Interviewer: The target is a SpoIIAA-like protein from Flavobacteriia.

Target sequence: MNITYEKHSLYPEAILIRNFVGKVVANDIIESWKYLYKHQLINDSTKGLINNLQGCELMMDLESFTLLLNYMKSMKYIKNIKIAVIADNPKTIIFPILGHEQERELNIKPFSTMDAAVNWVLLDMSV

Starting binder: SRARRLADEEAADEIFDRIADIAIERFRAVKRAAKNGDSEKSFKLRIEKLFEEIERAWDREFGR

Backbone model:
């Protein structure tokens, strides 16, 4: 299982990209969040985290999704960032949608392309 | 060409929005049933039905 991290080439301080390869279980995502926190790869300058799930197989059911969601709710900084999911199958679409519907402060949304995800993450609400 | 790629991306985004609307509406109905005393087993069946509906919507829009 490979999860790799890269800063966006045009917006390296605002956008961190997680690339997912192969079969992904909820614990992989939880451990990745722990890694991001431990190494401060998400900080006060981070506007969004883009999860690229294209080509991966999301091995998630309702029970494991609930565990992931509860872990994400426990993170203090989660409400301050947008989480984009680049999706190419029904599971990679449905779980971000359900996550946001279940937890309003979780700013998570699926997209079909990197460009769409970047645009959404950088969309600021002015006063 | 680039124009074709842009049009394909916009079409996919519109489909994602339609699928999101379906998922939100159905999930809200599942939550209402749960608040009205739905059993845990019945809740899980409603969620499975939701996933089936989304898979059908996906197949209708992107596949066969």
């Amino acid at each position: 299982m490979n999860i790799t991290y890269e800063k966006h080439s045009l917006y390296p301080e605002a956008i961190l990209i997680r690339n997912f390869v192969g079969k992904v279980v909820a614990n992989d995502i939880i451990e990745s969040w722990k890694y991001l926190y431990k190494h401060q790869l998400i900080n006060d300058s981070t506007k969004g985290l883009i999860n690229n799930l294209q080509g991966c197989e999301l091995m998630m059911d309702l029970e494991s999704f609930t565990l992931l969601l509860n872990y994400m709710k426990s993170m203090k900084y989660i409400k301050n960032i947008k989480i984009a999911v680049i999706a190419d199958n029904p599971k990679t679409i449905i779980f971000p949608i359900l996550g946001h519907e279940q937890e309003r402060e979780l700013n998570i949304k699926p997209f079909s392309t990197m460009d769409a995800a970047v645009n959404w993450v950088l969309l600021d609400m002015s006063v | 060409s680039r124009a074709r790629r842009l049009a394909d991306e916009e079409a996919a985004d519109e489909i994602f929005d339609r699928i999101a609307d379906i998922a939100i509406e159905r999930f809200r109905a599942v939550k209402r049933a749960a608040k009205n005393g739905d059993s845990e087993k019945s809740f899980k069946l409603r969620i499975e039905k939701l996933f089936e509906e989304i898979e059908r919507a996906w197949d209708r829009e992107f596949g066969r």

Designer: All structures and binding effects here are predicted from computed models, and none is measured.

Interviewer: The first mutant is F16D+L50D+E55S. The binder's Phe16, in helix 1, nestles among the target's Ala87, Ile93, Pro110, Phe111 and Ser112. In helix 2, Leu50 touches target Ile94 and Glu55 touches target Pro90. How does binding shift, if at all?

Designer: Predicted binding shifts downward, so the starting design remains the parent. The mutant has no reliably modelled placement on the target. Putting charged aspartates against nonpolar side chains is a plausible cause, but the three effects can't be separated.

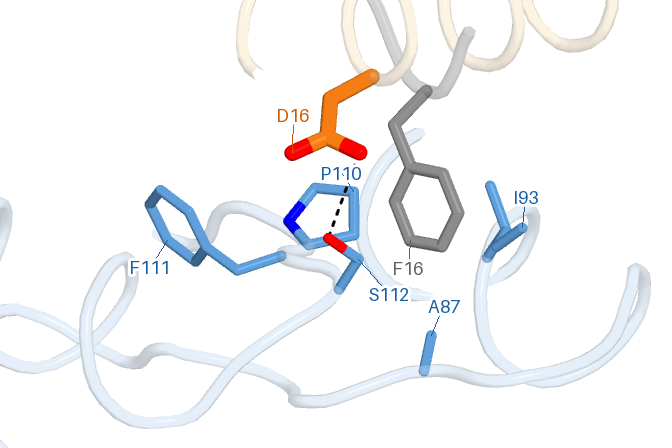
F16D is shown with target Ala87, Ile93, Pro110, Phe111 and Ser112, with the old side chain gray, the new one orange and target residues blue. Each close-up shows one of several predicted models, with close polar atoms joined by dashes; the text counts only contacts that most of the models share.

Interviewer: Judge F16L+E55D, which alters that same phenylalanine and the glutamate resting on target Pro90. Does binding drop?

Designer: Yes, it is predicted to drop, and the parent stays. Again the bound arrangement is uncertain. Leucine is hydrophobic but may not cover the patch as a broad aromatic ring does, although the shorter acid at position 55 could also contribute.

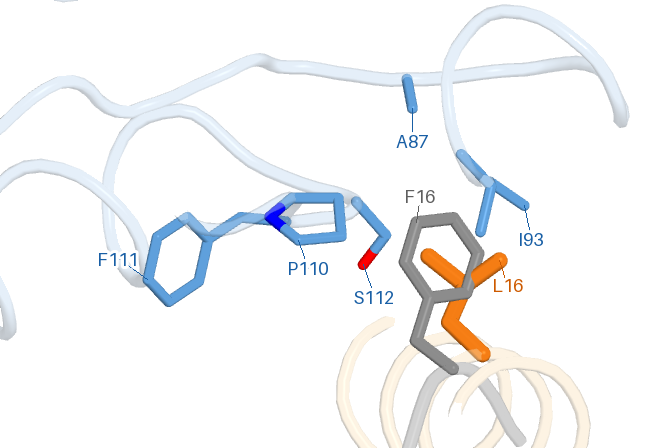
F16L is shown among target Ala87, Ile93, Pro110, Phe111 and Ser112.

Interviewer: Binder Phe27, in helix 1, lies against target Leu98 and Glu101. With F27S, does the binder become less sticky?

Designer: No, it is predicted to become far stickier, and this mutant becomes the parent. Ser27 still touches target Glu101. Binder Lys31 gains a hydrogen bond to that glutamate's backbone, and binder Ile47 reaches target Leu98, while binder Ile19 and Ala20 loosen from target Ile93 and Ile97, respectively. The bulky ring may have been keeping the helices from settling against this part of the target.

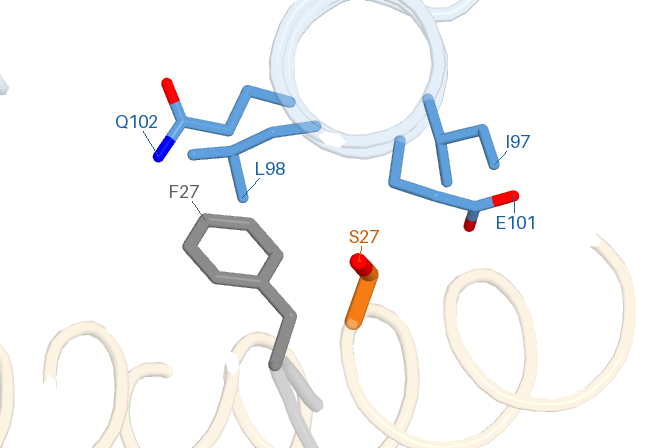
F27S is shown beside target Ile97, Leu98, Glu101 and Gln102.

Interviewer: Evaluate the effect of S27A+F51K on affinity. Binder Ser27 touches target Glu101, and Phe51, in helix 2, sits against target Lys91, Ile94 and Phe95.

Designer: Computed affinity decreases, so neither substitution is kept. Ala27 retains its contact, but Lys51 holds only target Ile94, and binder Arg28 now lies near the similarly charged target Arg104. I suspect the loss of aromatic packing at position 51, though this pair doesn't isolate it.

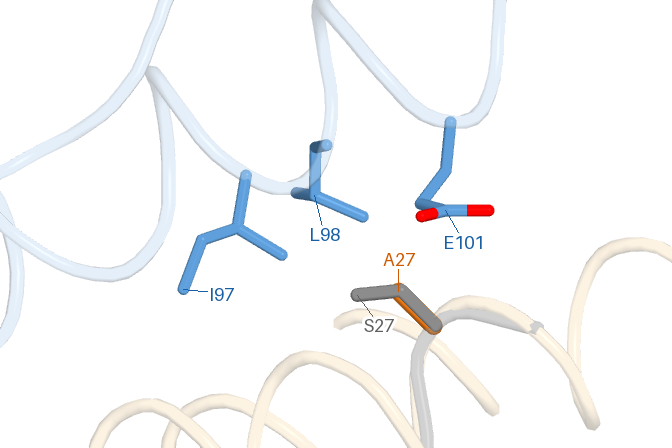
S27A is shown with target Ile97, Leu98 and Glu101.

Interviewer: In helix 1, Asp13 hydrogen-bonds to target Ser112, while Ala20 only grazes target Ile93 and Ile97. How does binding shift with D13E+A20V?

Designer: It shifts upward in the prediction, and both substitutions enter the parent. Val20 now rests on target Pro110. Glu13 gives up the hydrogen bond and only brushes target Ser112 and Ala116, and binder Ala23 eases away from target Ile97. Valine's extra nonpolar bulk against the proline ring may outweigh those losses, but the gain belongs to the pair.

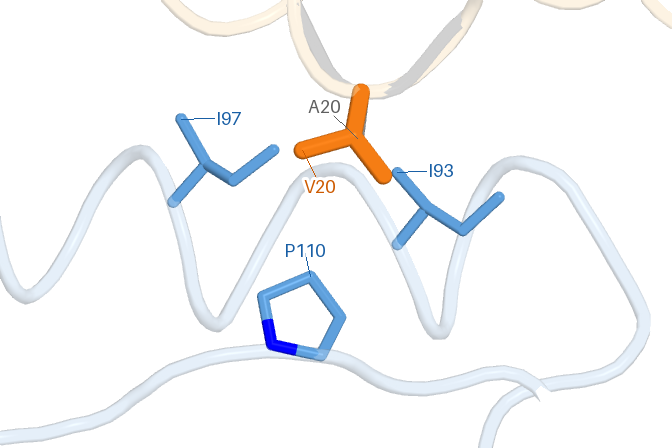
A20V is shown near target Ile93, Ile97 and Pro110.

Interviewer: Judge L50K+I54P, in helix 2. Leu50 contacts target Ile94 and Leu98, and Ile54 contacts target Pro90 and Ile94. Does binding drop?

Designer: Yes, predicted binding drops sharply, and the parent is retained. No dependable bound structure emerges, so any explanation rests on general chemistry. Lysine brings a charge into a hydrophobic contact, while proline lacks the backbone hydrogen needed for regular helical bonding. Either could disrupt this face of the binder.

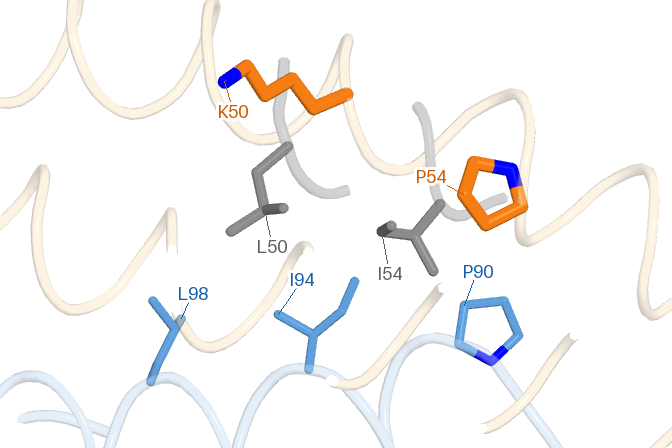
L50K+I54P is laid onto the parent's pose, beside target Pro90, Ile94 and Leu98.

Interviewer: With A7T+F51K+E52K, does the binder become less sticky? Phe51 meets target Lys91, Ile94 and Phe95, whereas Ala7 in helix 1 and Glu52 in helix 2 have no lasting target contact.

Designer: Yes, it is expected to be less sticky, so the parent stands. Thr7 and Lys52 stay out of the interface. Lys51 again keeps only target Ile94, which binder Leu50 now loses, although binder Ala23 regains target Ile97. Both mutants containing F51K fare worse, which suggests that the ring matters, though each carries other changes.

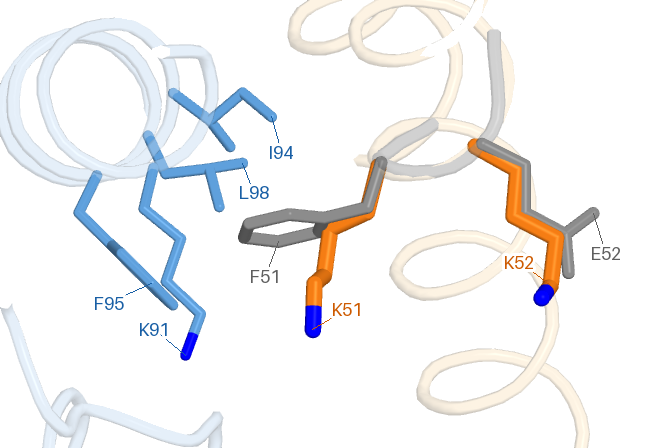
F51K+E52K is shown with target Lys91, Ile94, Phe95 and Leu98.

Interviewer: Binder Ile47, in helix 2, lies against target Leu62 and Leu98. What does I47M do to affinity?

Designer: Modelled affinity decreases, and isoleucine stays. Methionine reaches the same two leucines, but binder Leu50 loses its contact with target Ile94. A longer, more flexible side chain may support the neighbouring packing less well than compact, branched isoleucine, even though both are hydrophobic.

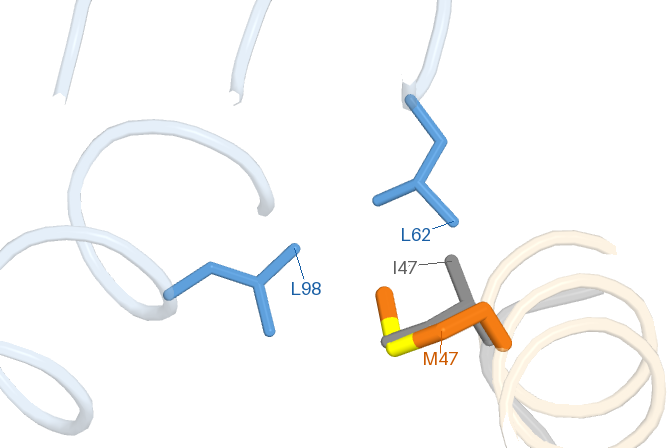
I47M is shown beside target Leu62 and Leu98.

Interviewer: Binder Lys44, also in helix 2, just skims target Leu62. Does binding shift with K44R?

Designer: Predicted binding doesn't shift appreciably, so the parent is unchanged. Arg44 leans on target Leu62 and forms a salt bridge with target Glu63. Such a bridge may only repay the cost of drawing charged groups away from water and restraining a long side chain.

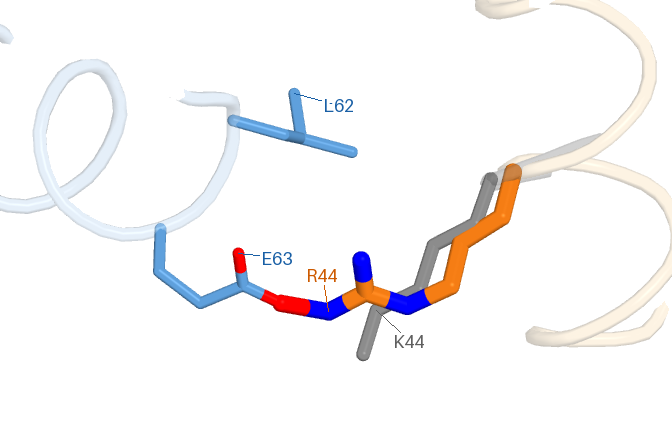
K44R is shown with target Leu62 and Glu63.

Interviewer: Judge A23F. This helix 1 alanine makes only glancing contact with target Ile93 and Ile97. Does binding drop?

Designer: Yes, it drops steeply in the prediction, and the parent keeps alanine. Phe23 reaches target Ile94, while binder Phe51 loses target Lys91. The new ring probably crowds a spot that helix 2 already covers. A small residue with little contact doesn't necessarily have room to grow.

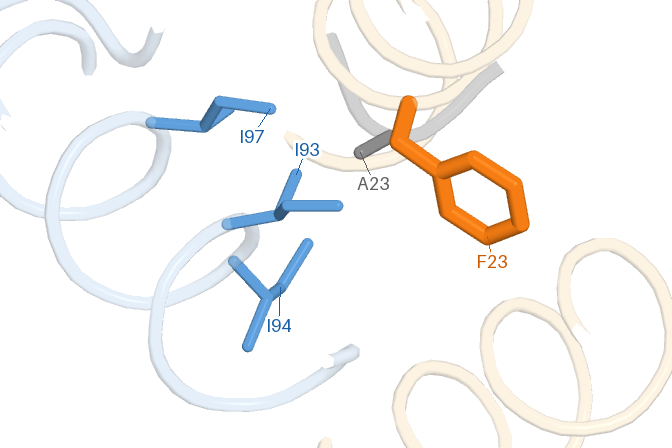
A23F is shown near target Ile93, Ile94 and Ile97.

Interviewer: In the binder's helix 2, Glu55 rests on target Pro90, and Phe62 has no consistent partner on the target. Is E55A+F62L less sticky?

Designer: Yes, it is computed to be less sticky, and it isn't carried forward. Ala55 still touches the proline and the new leucine stays off the target, so the contacts don't explain the decline.

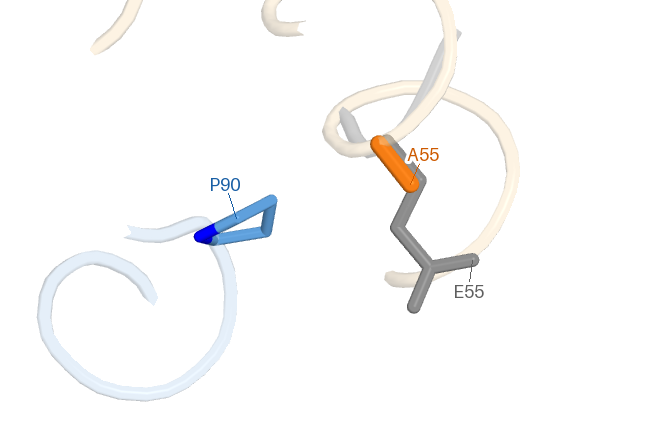
E55A, from E55A+F62L, is shown beside target Pro90.

Interviewer: Evaluate E55A alone, at that same contact with target Pro90. What happens to affinity?

Designer: There is no discernible effect on predicted affinity, and the parent stays. Alanine preserves the proline contact, so the acid seems dispensable. That points to F62L in the previous mutant, at least in that combination. Perhaps binder Phe62 supports the binder's own fold.

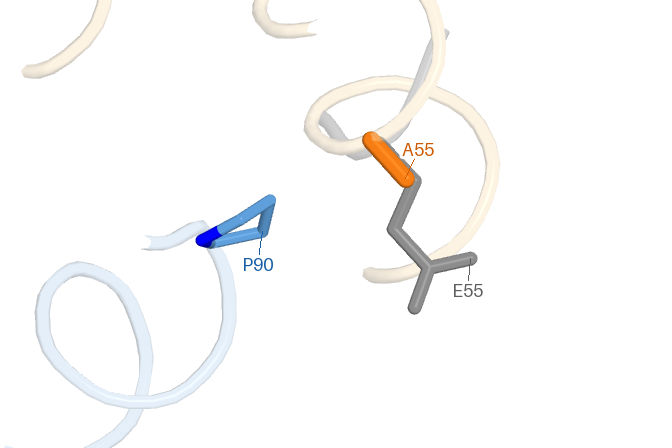
The single substitution E55A is shown with target Pro90.

Interviewer: How does binding shift with A12Y+K31L+K44R? In helix 1, Ala12 has no regular target contact and Lys31 hydrogen-bonds to the backbone of target Glu101. In helix 2, Lys44 brushes target Leu62.

Designer: Modelled binding shifts upward, and all three join the parent. Tyr12 lies against target Ser112, Leu31 trades the hydrogen bond for packing against target Glu101 and Gln102, and Arg44 forms a salt bridge with target Glu63. Binder Ser27 loosens from target Glu101. Since K44R alone changes little, added packing at position 12 or 31 probably contributes, but their shares are unknown.

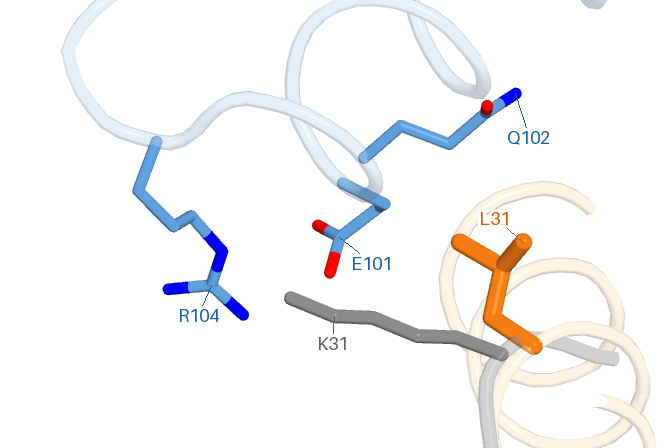
K31L is shown with target Glu101, Gln102 and Arg104.

Interviewer: Binder Ser27 now only grazes target Ile97, Leu98 and Glu101. Judge S27A by itself: does binding drop?

Designer: No, it is predicted to hold steady, and serine stays. Ala27 lightly touches target Ile97 and Leu98, and binder Arg28 is no longer close to target Arg104. Smallness seems to matter more here than the hydroxyl. This also adds to the suspicion against F51K in the earlier pairing, although the parent has changed since.

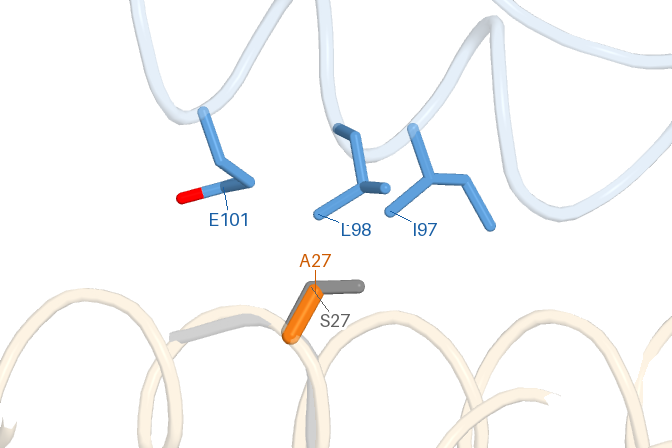
S27A is shown near target Ile97, Leu98 and Glu101.

Interviewer: In helix 2, Trp58 covers target Asp88, Asn89, Pro90 and Ile93, and Glu55 shares that proline. Does E55A+W58M make the binder less sticky?

Designer: No, it is expected to be about equally sticky, so the parent remains. Met58 keeps all those partners except target Asp88, and Ala55 scarcely reaches the proline. Binder Phe51 picks up target Pro90, while binder Leu50 loses target Leu98. Methionine's long nonpolar chain apparently does much of the tryptophan's job.

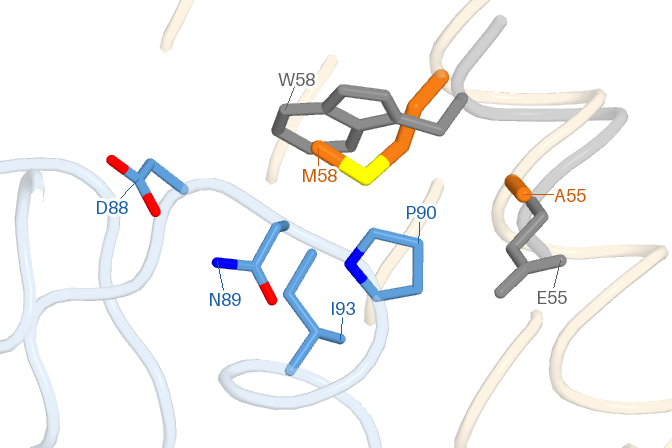
E55A+W58M is shown with target Asp88, Asn89, Pro90 and Ile93.

Interviewer: Evaluate the effect on affinity of E55L, which replaces the glutamate beside target Pro90 with leucine.

Designer: Computed affinity is essentially unchanged, and the substitution isn't kept. Leu55 touches the same proline, while the salt bridge between binder Arg44 and target Glu63 disappears. With glutamate, alanine and leucine faring alike, position 55 looks tolerant, and extra hydrophobicity brings no evident benefit.

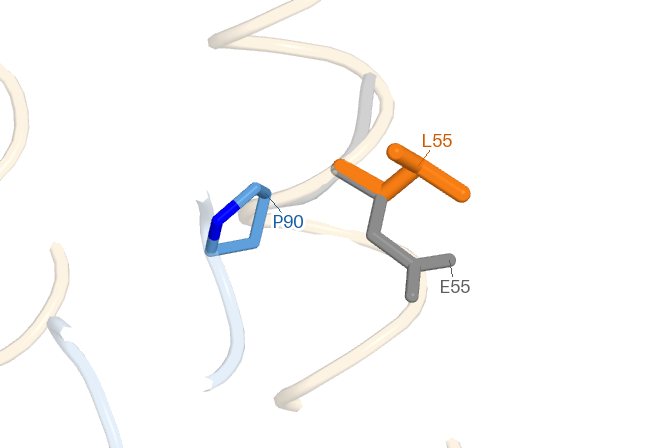
E55L is shown beside target Pro90.

Interviewer: Neither Ala11 in helix 1 nor Ser42 in helix 2 stays in touch with the target. How does binding shift, if at all, with A11Q+S42T?

Designer: It doesn't shift noticeably in the prediction, and the parent stands. Neither new residue engages the target, which probably explains why the substitutions matter so little.

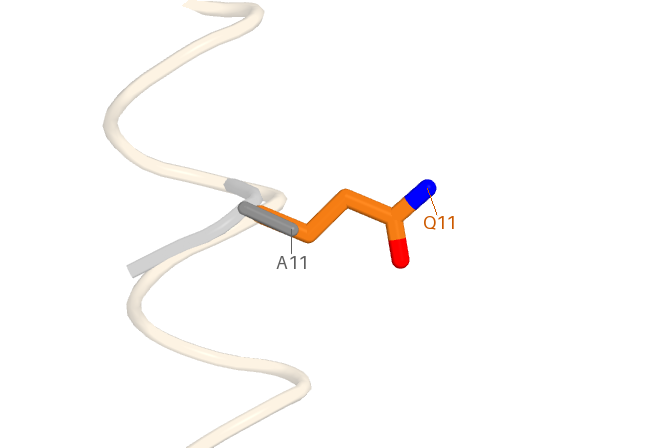
A11Q is shown with no target residue close enough to be drawn.

Interviewer: Judge D17Q, at a helix 1 aspartate with no persistent target contact. Does binding drop?

Designer: No, predicted binding holds steady, so the parent keeps aspartate. Gln17 hydrogen-bonds to the backbone of target Pro110, and binder Glu13 bonds to both the backbone and side chain of target Ser112. However, binder Glu9 approaches the likewise negative target Asp115. That repulsion, or the cost of displacing water, may cancel the benefit.

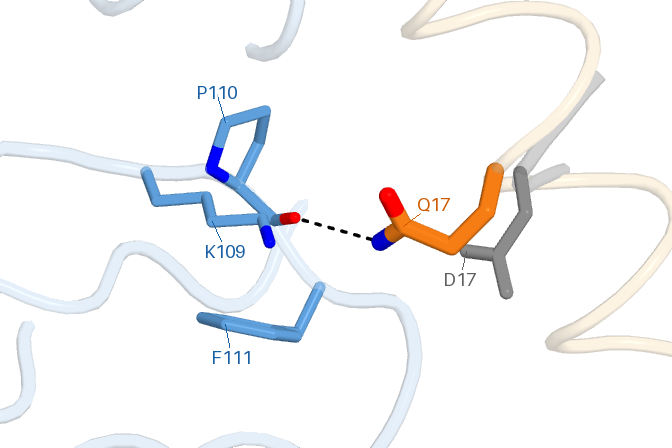
D17Q is shown with target Lys109, Pro110 and Phe111.

Interviewer: Which design comes out best overall?

Designer: It is the parent carrying A12Y+D13E+A20V+F27S+K31L+K44R, which has a confidently modelled interface and is predicted to bind far better than the start.

Its sequence is: SRARRLADEEAYEEIFDRIVDIAIERSRAVLRAAKNGDSEKSFRLRIEKLFEEIERAWDREFGR

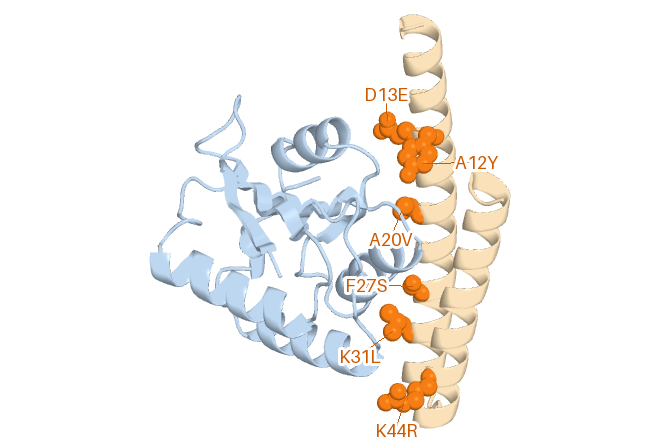
The whole final complex is shown with the target pale blue, the binder pale orange and the side chains that differ from the start as orange spheres.

Interviewer: What does this target want from a binder?

Designer: The predictions favor a closely fitted, mostly hydrophobic face across both helices. On helix 1, that means aromatic Phe16 in the patch around target Ile93, Pro110 and Phe111, with Val20 on target Pro110 and Ile24 on target Ile97. On helix 2, branched Ile47, Leu50 and Ile54 and aromatic Phe51 cover the target's helical surface from Pro90 to Leu98, and binder Phe43 meets target Leu62. A large nonpolar residue suits binder position 58, while position 55 is more forgiving.

Around the edges, the favored design places Tyr12 on target Ser112 and Leu31 on target Glu101 and Gln102, though these, like Val20, are supported only in combination. Binder Arg28 and Arg44 pair with target Glu101 and Glu63, respectively, but adding salt bridges or hydrogen bonds doesn't by itself improve predicted binding here.

The predictions also favor small side chains at binder positions 23 and 27, where phenylalanine fares far worse. They argue against methionine at 47 and, less directly, against charges at 16, 50 or 51, proline at 54, and leucine in place of the binder's Phe16 or Phe62.